User: Which surface of this Escherichia coli pentapeptide repeat-containing protein does the antibody Fv cover?

Target: NPNQDILQLINLIDSKLLFTLLTNTSLYMVICSSSNMSNVNFNNANLSYCHFNCSILTKAGMFNTRLYRVNFDEASVHGMGIS

Starting Fv: VH: DVQLQESGPSLVKPSQTLSLTCSVTGDSITSGSWSWIRKFPGNRLEYMGYVGKFGDLDYNPSLKSRISITRDTSKNQYYLDLNSVTTEDTATYYCANDSGRYWGQGTLVTVSA VL: DIVLTQSPATLSVTPGNSVSLSCRASQSVHELLHWYQQKSHESPRLLIKYASRLMSGIPSRFRGRGRGTRFRLSINSVETEDFGMYFCQQIYGEVNTFGGGTKLEIK

A model of the two together, with the target as the first chain:
């Protein structure tokens, strides 16, 4: 499970991660600005301090997701599943 | 047309708790993230902390032992409590949405014996 | 904490001339930097978000540039209402921080 080290070092600006399974991942201070993450599955993930500004998160899964200090500024969040 | 308004005492004695209220109109506080920022004499700005749209809290570590931020969604208000103040906490206190788009007018709080 | 250093501390300018204000970060903040104007007895006003995005209602004479550790705010043909304090803010780090400000004053 390479989720902590790799995702902490990656700049994901303008990325496309549609329908991607990122369950149980730990992302720390990852920049996903202006990315298309429609239907991405972050269930049980830790997204603390991540930046999703201007991204598309429509229908993304965020059940039991830690959303501490997450930047959703101008993100499209229609249909996003949050618990 | 989101508007924020700070309210609370303008004078607080050392060792007491500074308590401020931010009243938000034009949007529900559950739709956004809301912060407290203060400006010291000499024009230094300090981000104090925030309450997020999901109820999450983050505090500036320099204040972590003394600060509490809470909200009341039925009143559409959020609050600052700063314990054990000293004269060095004298500042103008602002509430703002966390993106920085909307700010209250600010309230000067003086800590003096 | 990420330290933002603004220079100059004070900038005197005759209206009509153009100026450029500097903000340098102690480590990369990517494009996650905002610029504010604060006039006497007013609240800060967000001018530029994300290094270069001009906010609605802000005159086009304001322009932001930069990424990483070096950022600039330009004001073409300064007007009398532009005098006041200018602050940069980074929102990348765990602790949001502001620069010490640049005072723009009439020469």
């Amino acid at each position: 499970n390479p989720n902590q080290d790799i995702l902490q070092l990656i700049n994901l600006i303008d990325s496309k991660l549609l329908f991607t399974l990122l369950t149980n991942t730990s992302l720390y201070m990852v920049i996903c600005s202006s990315s298309n993450m429609s239907n991405v599955n972050f269930n049980n993930a830790n997204l603390s301090y991540c930046h999703f500004n201007c991204s598309i998160l429509t229908k993304a899964g965020m059940f039991n997701t830690r959303l501490y200090r997450v930047n959703f500024d101008e993100a499209s969040v229609h249909g996003m599943g949050i618990s | 047309d989101v508007q924020l308004q700070e309210s609370g005492p303008s004078l607080v004695k050392p060792s007491q708790t500074l308590s401020l209220t931010c009243s938000v109109t034009g949007d529900s506080i559950t739709s956004g993230s809301w912060s407290w920022i203060r400006k010291f004499p000499g024009n230094r700005l300090e981000y104090m902390g925030y309450v997020g749209k999901f109820g999450d809290l983050d505090y500036n570590p320099s204040l972590k032992s003394r600060i509490s931020i809470t909200r009341d969604t039925s009143k559409n208000q959020y609050y600052l409590d700063l314990n054990s103040v000293t004269t060095e906490d004298t500042a103008t206190y602002y509430c703002a949405n966390d993106s920085g788009r909307y700010w209250g007018q600010g309230t000067l709080v003086t800590v003096s014996a | 904490d990420i330290v933002l250093t603004q220079s100059p501390a004070t900038l005197s300018v005759t209206p009509g001339n153009s100026v450029s204000l500097s903000c340098r970060a102690s480590q990369s903040v990517h494009e996650l930097l905002h610029w504010y104007q604060q006039k006497s007895h007013e609240s800060p006003r967000l001018l530029i978000k994300y290094a270069s995005r001009l906010m609605s209602g802000i005159p086009s004479r304001f322009r932001g540039r930069g990424r990483g550790t070096r950022f600039r705010l330009s004001i073409n043909s300064v007007e009398t209402e532009d005098f006041g304090m200018y602050f940069c803010q980074q929102i990348y780090g765990e602790v949001n921080t502001f620069g010490g400000g640049t005072k723009l004053e009439i020469k």

Expert: Mostly loops, with hydrophobic patches at Met29/Ile31 and Phe72/Ile82, basic Arg69 beside Tyr68, and the acidic pair Asp73/Glu74. All structures and binding outcomes here are computed, not measured. Binder residues carry VH or VL and are numbered sequentially along each chain; unlabelled residues are the target's.

User: Evaluate VH Asp58→Arg + VL Tyr92→Trp: better, worse or equivalent?

Expert: A worse predicted binder, so the start remains the baseline. VH Arg58 hydrogen-bonds to Tyr49 but gives up the aspartate's hydrogen bond to Tyr68 and salt bridge with Arg69, where like charges may now repel. VL Trp92 keeps Met29 and trades Ile31 for His51.

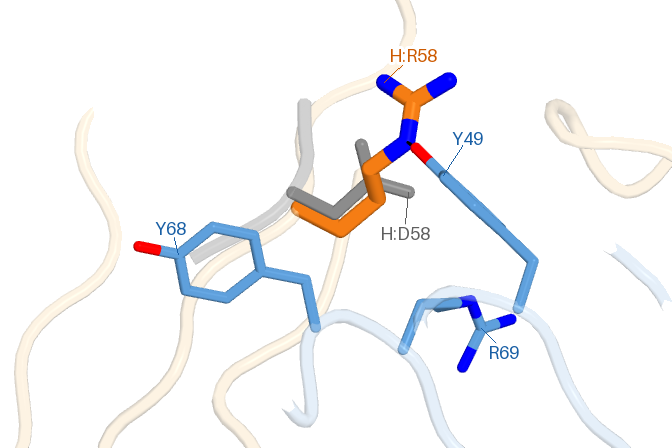
VH Asp58→Arg near Tyr49, Tyr68 and Arg69, with the old side chain gray, the new orange and target residues blue. Each close-up shows one of several predicted models, with close polar atoms joined by dashes; the text goes by what most predictions agree on, which may be fewer bonds.

User: With VH Tyr50→Asn + VH Tyr59→Phe + VH Asp98→Met, would the binder hold more firmly?

Expert: No, it is predicted to hold about as firmly, and the baseline stays. VH Tyr50's packing and VH Asp98's salt bridge with Arg69 disappear, while VH position 59 still grazes Tyr68. Neither lost contact seems essential.

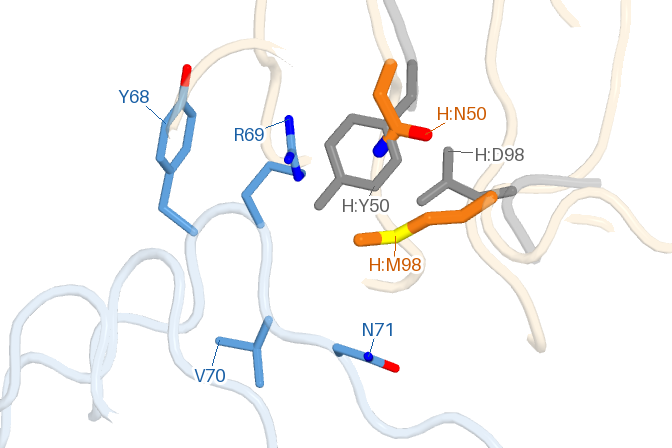
VH Asp98→Met and VH Tyr50→Asn near Arg69, Val70 and Asn71.

User: Does VH Phe54→Tyr + VL Lys49→His + VL Asn96→Tyr improve or worsen binding?

Expert: It improves predicted binding and becomes the baseline. VH Tyr54 adds Leu67 to its contacts with Phe72 and Ile82. VL Tyr96 lies against Arg69 and hydrogen-bonds to it, where asparagine hardly reaches. VL His49 loses the salt bridges to Asp73 and Glu74, but VH Arg101 takes them up. The tyrosines plausibly help, though neither is tested alone.

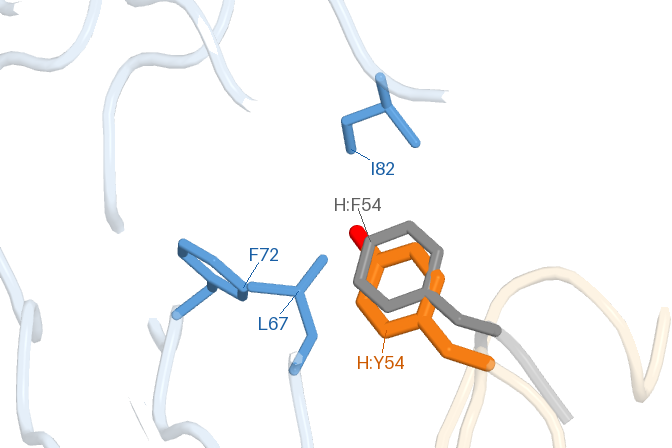
VH Phe54→Tyr near Leu67, Phe72 and Ile82.

User: Is VH Ser99→Tyr + VL Tyr92→Asn better, worse or equivalent?

Expert: Worse, by prediction. VH Tyr99 gains a hydrogen bond to Asp73, but the small, polar VL Asn92 only skims Met29 and Ile31, which probably prefer a ring's cover. Despite new contacts elsewhere, Arg69 also loses bonds to VH Tyr47, VH Tyr50 and VH Asp98.

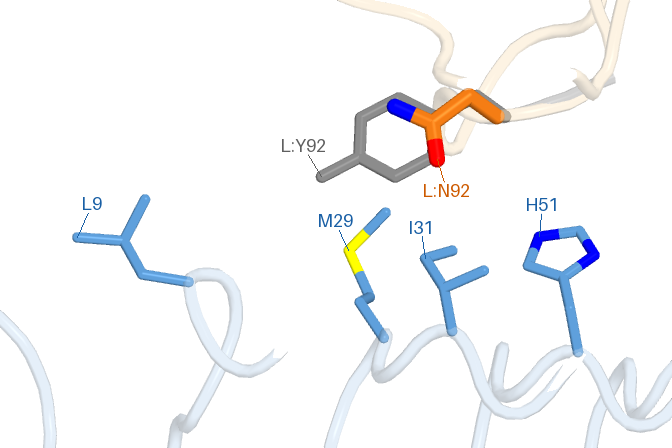
VL Tyr92→Asn near Met29, Ile31 and His51.

User: Would VH Leu57→Ile + VH Asp58→Ser + VH Tyr59→His give a firmer hold?

Expert: Yes, the modelled hold is firmer, making this candidate the baseline. VH Ser58 keeps the hydrogen bond to Tyr68 and the packing, without the Arg69 salt bridge. VH Ile57 loses a backbone hydrogen bond to Tyr68, and VH His59 makes no lasting contact. These contacts do not explain the gain.

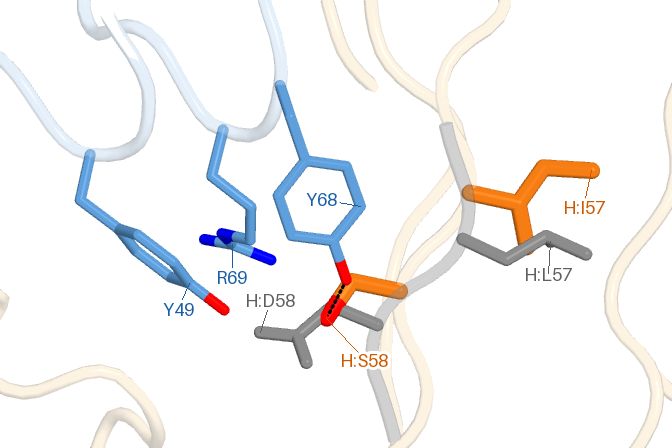
VH Asp58→Ser and VH Leu57→Ile near Tyr49, Tyr68 and Arg69.

User: Can you tell me whether VH Tyr50→Arg + VH Tyr54→Ile + VL Tyr50→Arg improves binding?

Expert: It greatly worsens predicted binding, leaving no reliable pose. In the baseline, these rings meet Arg69, the Phe72 patch and Asn53, respectively. Losing that aromatic packing may be the cause, but the new contacts are unknown.

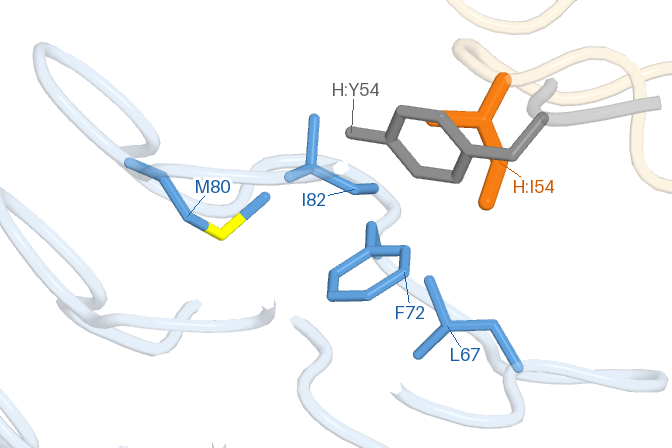
VH Tyr54→Ile near Leu67, Phe72, Met80 and Ile82.

User: How does VH Tyr54→Leu + VH Asp56→Ala + VH Ser58→Gly compare?

Expert: A far worse predicted binder, with uncertain placement. Alanine and glycine lack the side-chain groups that hydrogen-bond to Arg69's backbone and to Tyr68, and leucine offers Phe72 no ring. Glycine may also loosen this CDR-H2 loop.

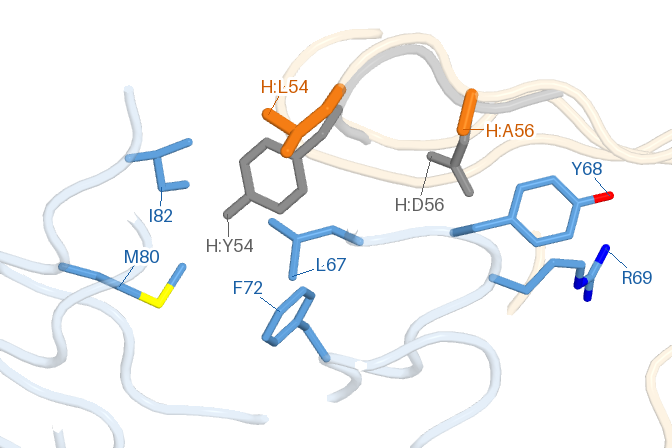
VH Tyr54→Leu and VH Asp56→Ala, overlaid on the baseline pose near Tyr68, Arg69 and Phe72.

User: Would VH Tyr50→Trp + VL Tyr50→Arg + VL Ile91→Leu tighten the grip?

Expert: No, the expected grip is much weaker, and no convincing complex emerges. In the baseline, VL Tyr50 rests on Asn53 and hydrogen-bonds to Asn71 and Asp73; arginine may fit poorly despite its complementary charge. VH Trp50 could crowd Arg69, while VL Ile91 has little contact to lose.

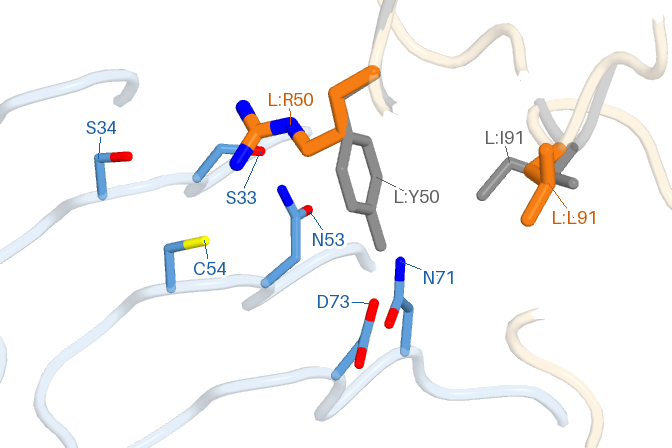
VL Tyr50→Arg and VL Ile91→Leu, overlaid on the baseline pose near Asn53, Asn71 and Asp73.

User: Does VH Tyr50→Ser + VL Tyr50→Asp + VL Tyr92→Asp help or hurt?

Expert: It badly hurts predicted binding, with no dependable pose. The rings against Arg69, Asn53 and Met29/Ile31 are gone. The new aspartates would face acidic Asp73 and a hydrophobic patch, both probably poor settings for negative charge.

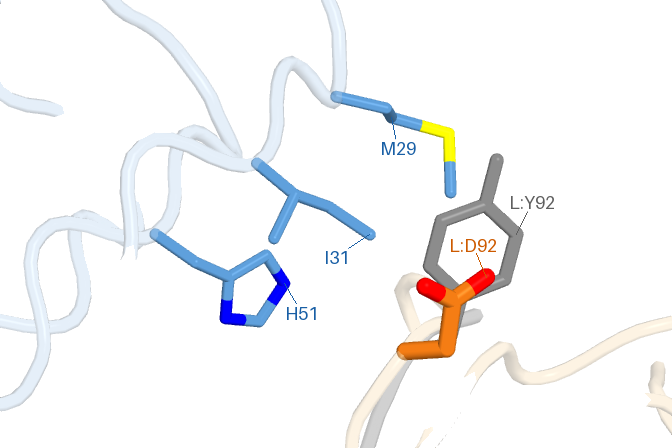
VL Tyr92→Asp, overlaid on the baseline pose near Met29, Ile31 and His51.

User: Evaluate VH Ile57→Lys + VH Ser58→Glu against the baseline.

Expert: A worse binder, as modelled. VH Lys57 restores a backbone hydrogen bond to Tyr68, but VH Glu58 switches its hydrogen bond from Tyr68 to Tyr49 and leaves Arg69. Arginine here also reaches Tyr49, suggesting that length matters more than charge.

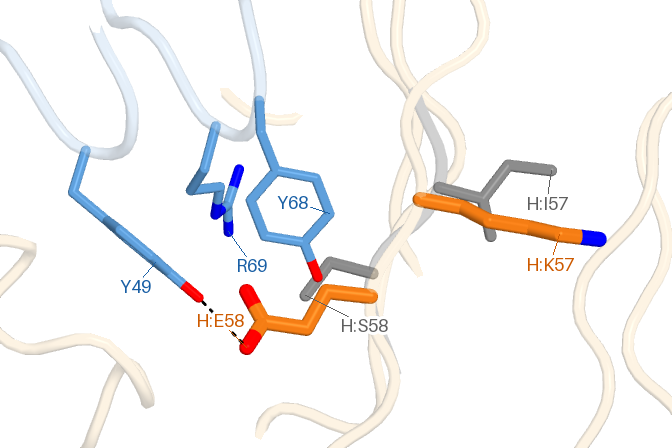
VH Ser58→Glu and VH Ile57→Lys near Tyr49, Tyr68 and Arg69.

User: With VH Tyr50→Gln + VL His49→Lys, would it hold more firmly?

Expert: Yes, more firmly by prediction, and this becomes the baseline. VL Lys49 regains its salt bridges with Asp73 and Glu74 as VH Arg101 loses them. VH Gln50 stays against Arg69 without the hydrogen bond to its backbone. Elsewhere, VH Lys53 meets Phe72 and VH Ser58 loses its Tyr68 hydrogen bond. Lysine probably suits the acidic pair better than mostly neutral histidine, though either mutation could drive the gain.

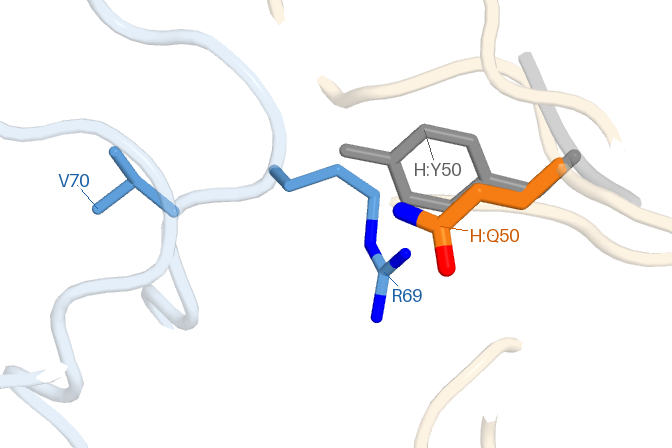
VH Tyr50→Gln near Arg69 and Val70.

User: Does VH Ile57→Val + VL Gly93→Asp + VL Tyr96→Glu improve or worsen binding?

Expert: It sharply worsens computed binding, and the pose is unresolved. VH Ile57 and VL Gly93 only brush the target, whereas VL Tyr96 supports Arg69 through packing and a hydrogen bond. Nearby acids apparently cannot replace that ring.

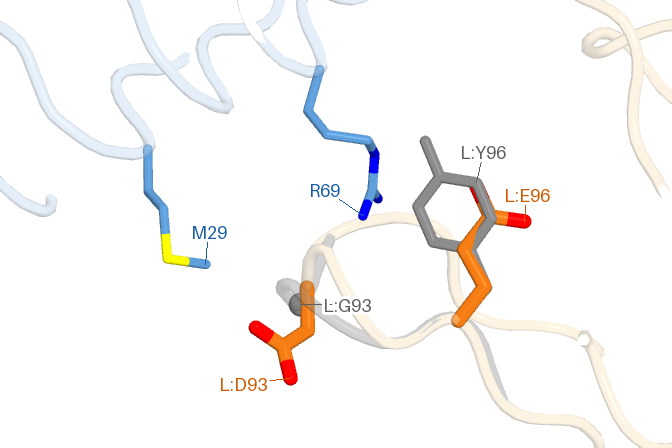
VL Tyr96→Glu and VL Gly93→Asp, overlaid on the baseline pose near Met29 and Arg69.

User: Is VL Leu32→Thr + VL Tyr50→Gly + VL Glu94→Gly better, worse or equivalent?

Expert: Far worse in prediction, without a trustworthy pose. Trimming these side chains probably strips away VL Leu32's packing against Ile31 and His51, VL Tyr50's hold on Asn53 and Asp73, and VL Glu94's hydrogen bond to Tyr28.

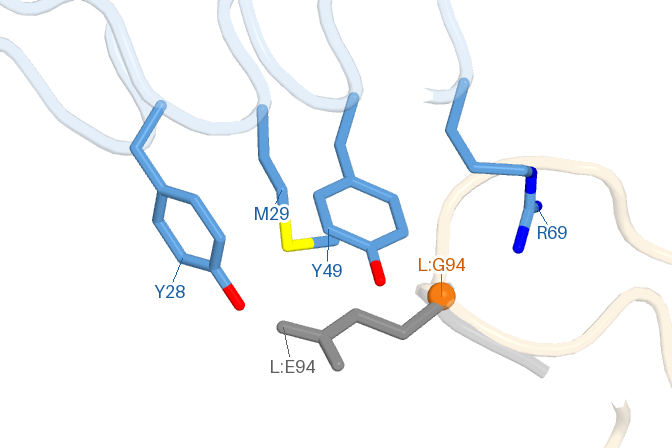
VL Glu94→Gly, overlaid on the baseline pose near Tyr28, Tyr49 and Arg69.

User: Would VH Ser99→Asp + VL Leu32→Phe + VL Tyr50→Trp strengthen the hold?

Expert: No, the predicted hold is far weaker, with no settled placement. Larger side chains may overfill the sites at Ile31/His51 and Asn53, and tryptophan lacks tyrosine's hydroxyl for Asp73. VH Asp99 could also repel Asp73, which the serine just grazes.

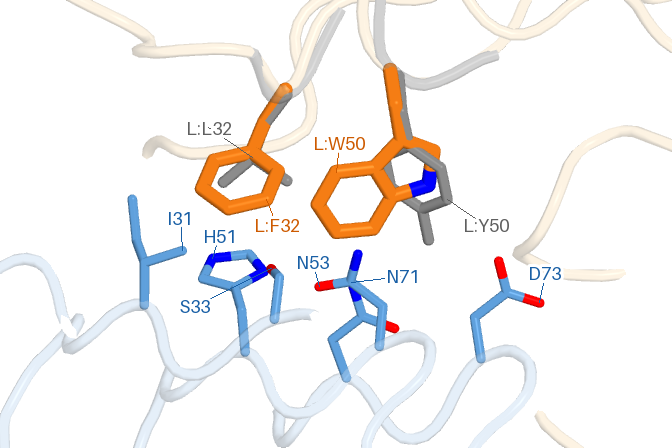
VL Tyr50→Trp and VL Leu32→Phe, overlaid on the baseline pose near Ile31, His51, Asn53 and Asp73.

User: Can you tell me whether VL Tyr50→Leu + VL Tyr92→Phe + VL Tyr96→Leu helps?

Expert: It greatly weakens modelled binding, and the pose is doubtful. The leucines cannot reproduce the tyrosines' hydrogen bonds to Asp73 and Arg69, so hydrophobicity alone seems insufficient. VL Phe92 keeps a ring for Met29 and Ile31, but its own effect is unknown.

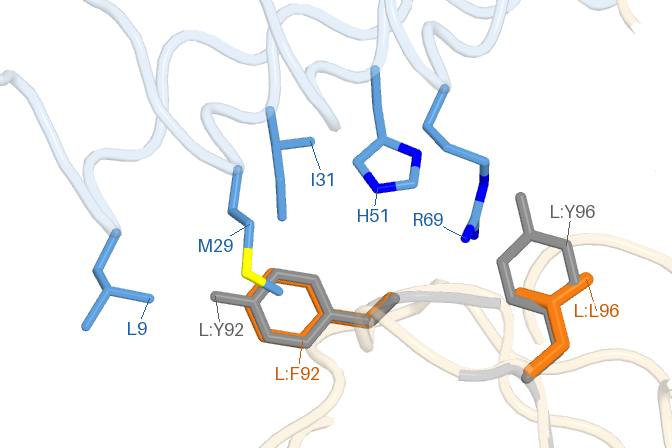
VL Tyr92→Phe and VL Tyr96→Leu, overlaid on the baseline pose near Met29, Ile31 and Arg69.

User: Evaluate VH Asp56→Ser + VL Leu32→Val + VL Gly93→Arg.

Expert: A much worse predicted binder, lacking a reliable pose. Serine may miss VH Asp56's hydrogen bond to the Arg69 backbone, and valine may fall short of Ile31 and His51. VL Arg93 would add bulk and positive charge near Arg69.

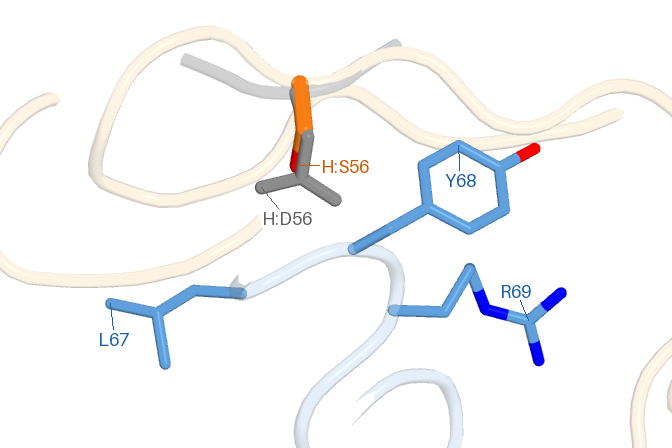
VH Asp56→Ser, overlaid on the baseline pose near Leu67, Tyr68 and Arg69.

User: Would VL Leu32→Gly + VL Lys49→Thr + VL Arg53→Asn hold the target more firmly?

Expert: No, far less firmly by prediction, with no clear binding arrangement. Neutral threonine and asparagine cannot keep the salt bridges to the Asp73/Glu74 pair, and glycine leaves nothing to cover Ile31 and His51. Either loss could contribute.

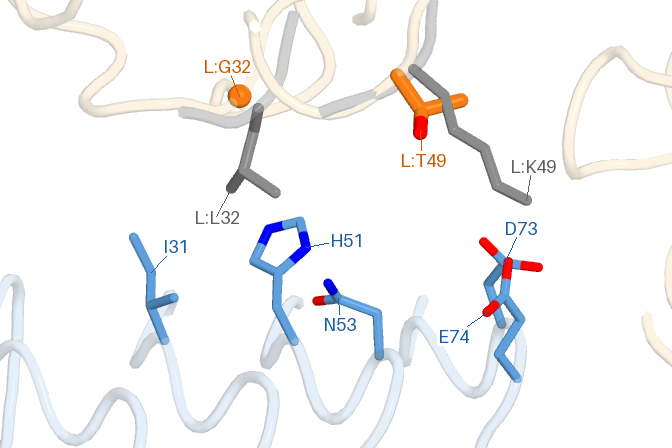
VL Leu32→Gly and VL Lys49→Thr, overlaid on the baseline pose near Ile31, His51, Asp73 and Glu74.

User: Which candidate is best overall?

Expert: The one carrying VH Tyr50→Gln + VH Phe54→Tyr + VH Leu57→Ile + VH Asp58→Ser + VH Tyr59→His + VL Asn96→Tyr, with VL Lys49 restored. It is predicted to bind far better than the start, with moderate confidence in its interface.

Final Fv: VH: DVQLQESGPSLVKPSQTLSLTCSVTGDSITSGSWSWIRKFPGNRLEYMGQVGKYGDISHNPSLKSRISITRDTSKNQYYLDLNSVTTEDTATYYCANDSGRYWGQGTLVTVSA VL: DIVLTQSPATLSVTPGNSVSLSCRASQSVHELLHWYQQKSHESPRLLIKYASRLMSGIPSRFRGRGRGTRFRLSINSVETEDFGMYFCQQIYGEVYTFGGGTKLEIK

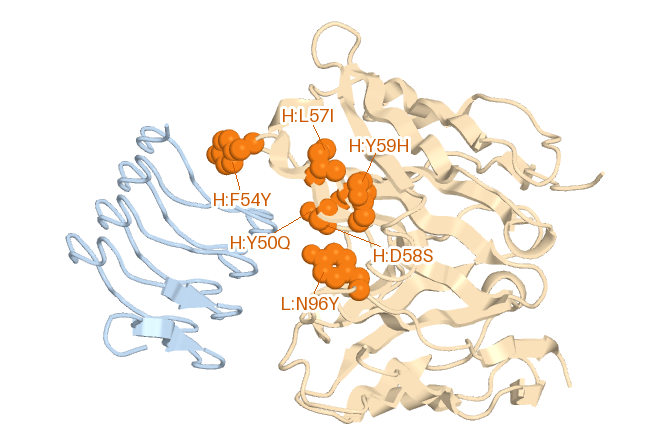
The final complex, with the target pale blue, the binder pale orange and side chains that differ from the start as orange spheres.

User: What does this target want from a binder?

Expert: The predictions favor rings on its hydrophobic patches: VH Tyr54 against Leu67, Phe72, Met80 and Ile82, and VL Tyr92 against Met29 and Ile31, with medium-sized VL Leu32 alongside. They favor tyrosines that both pack and hydrogen-bond, VL Tyr50 at Asn53/Asp73 and VL Tyr96 at Arg69. Positive VL Lys49 and VL Arg53 meet the acidic pair, VL Glu94 bonds to Tyr28, and VH Asp56 bonds to Arg69's backbone. A salt bridge to Arg69 appears dispensable, as does a ring at VH position 50.

They disfavor long, charged side chains at VH position 58, small polar ones at VL position 92, resizing VL Leu32, and replacing VL Tyr50 or VL Tyr96. Because every candidate combines mutations, these preferences for individual positions remain inferences.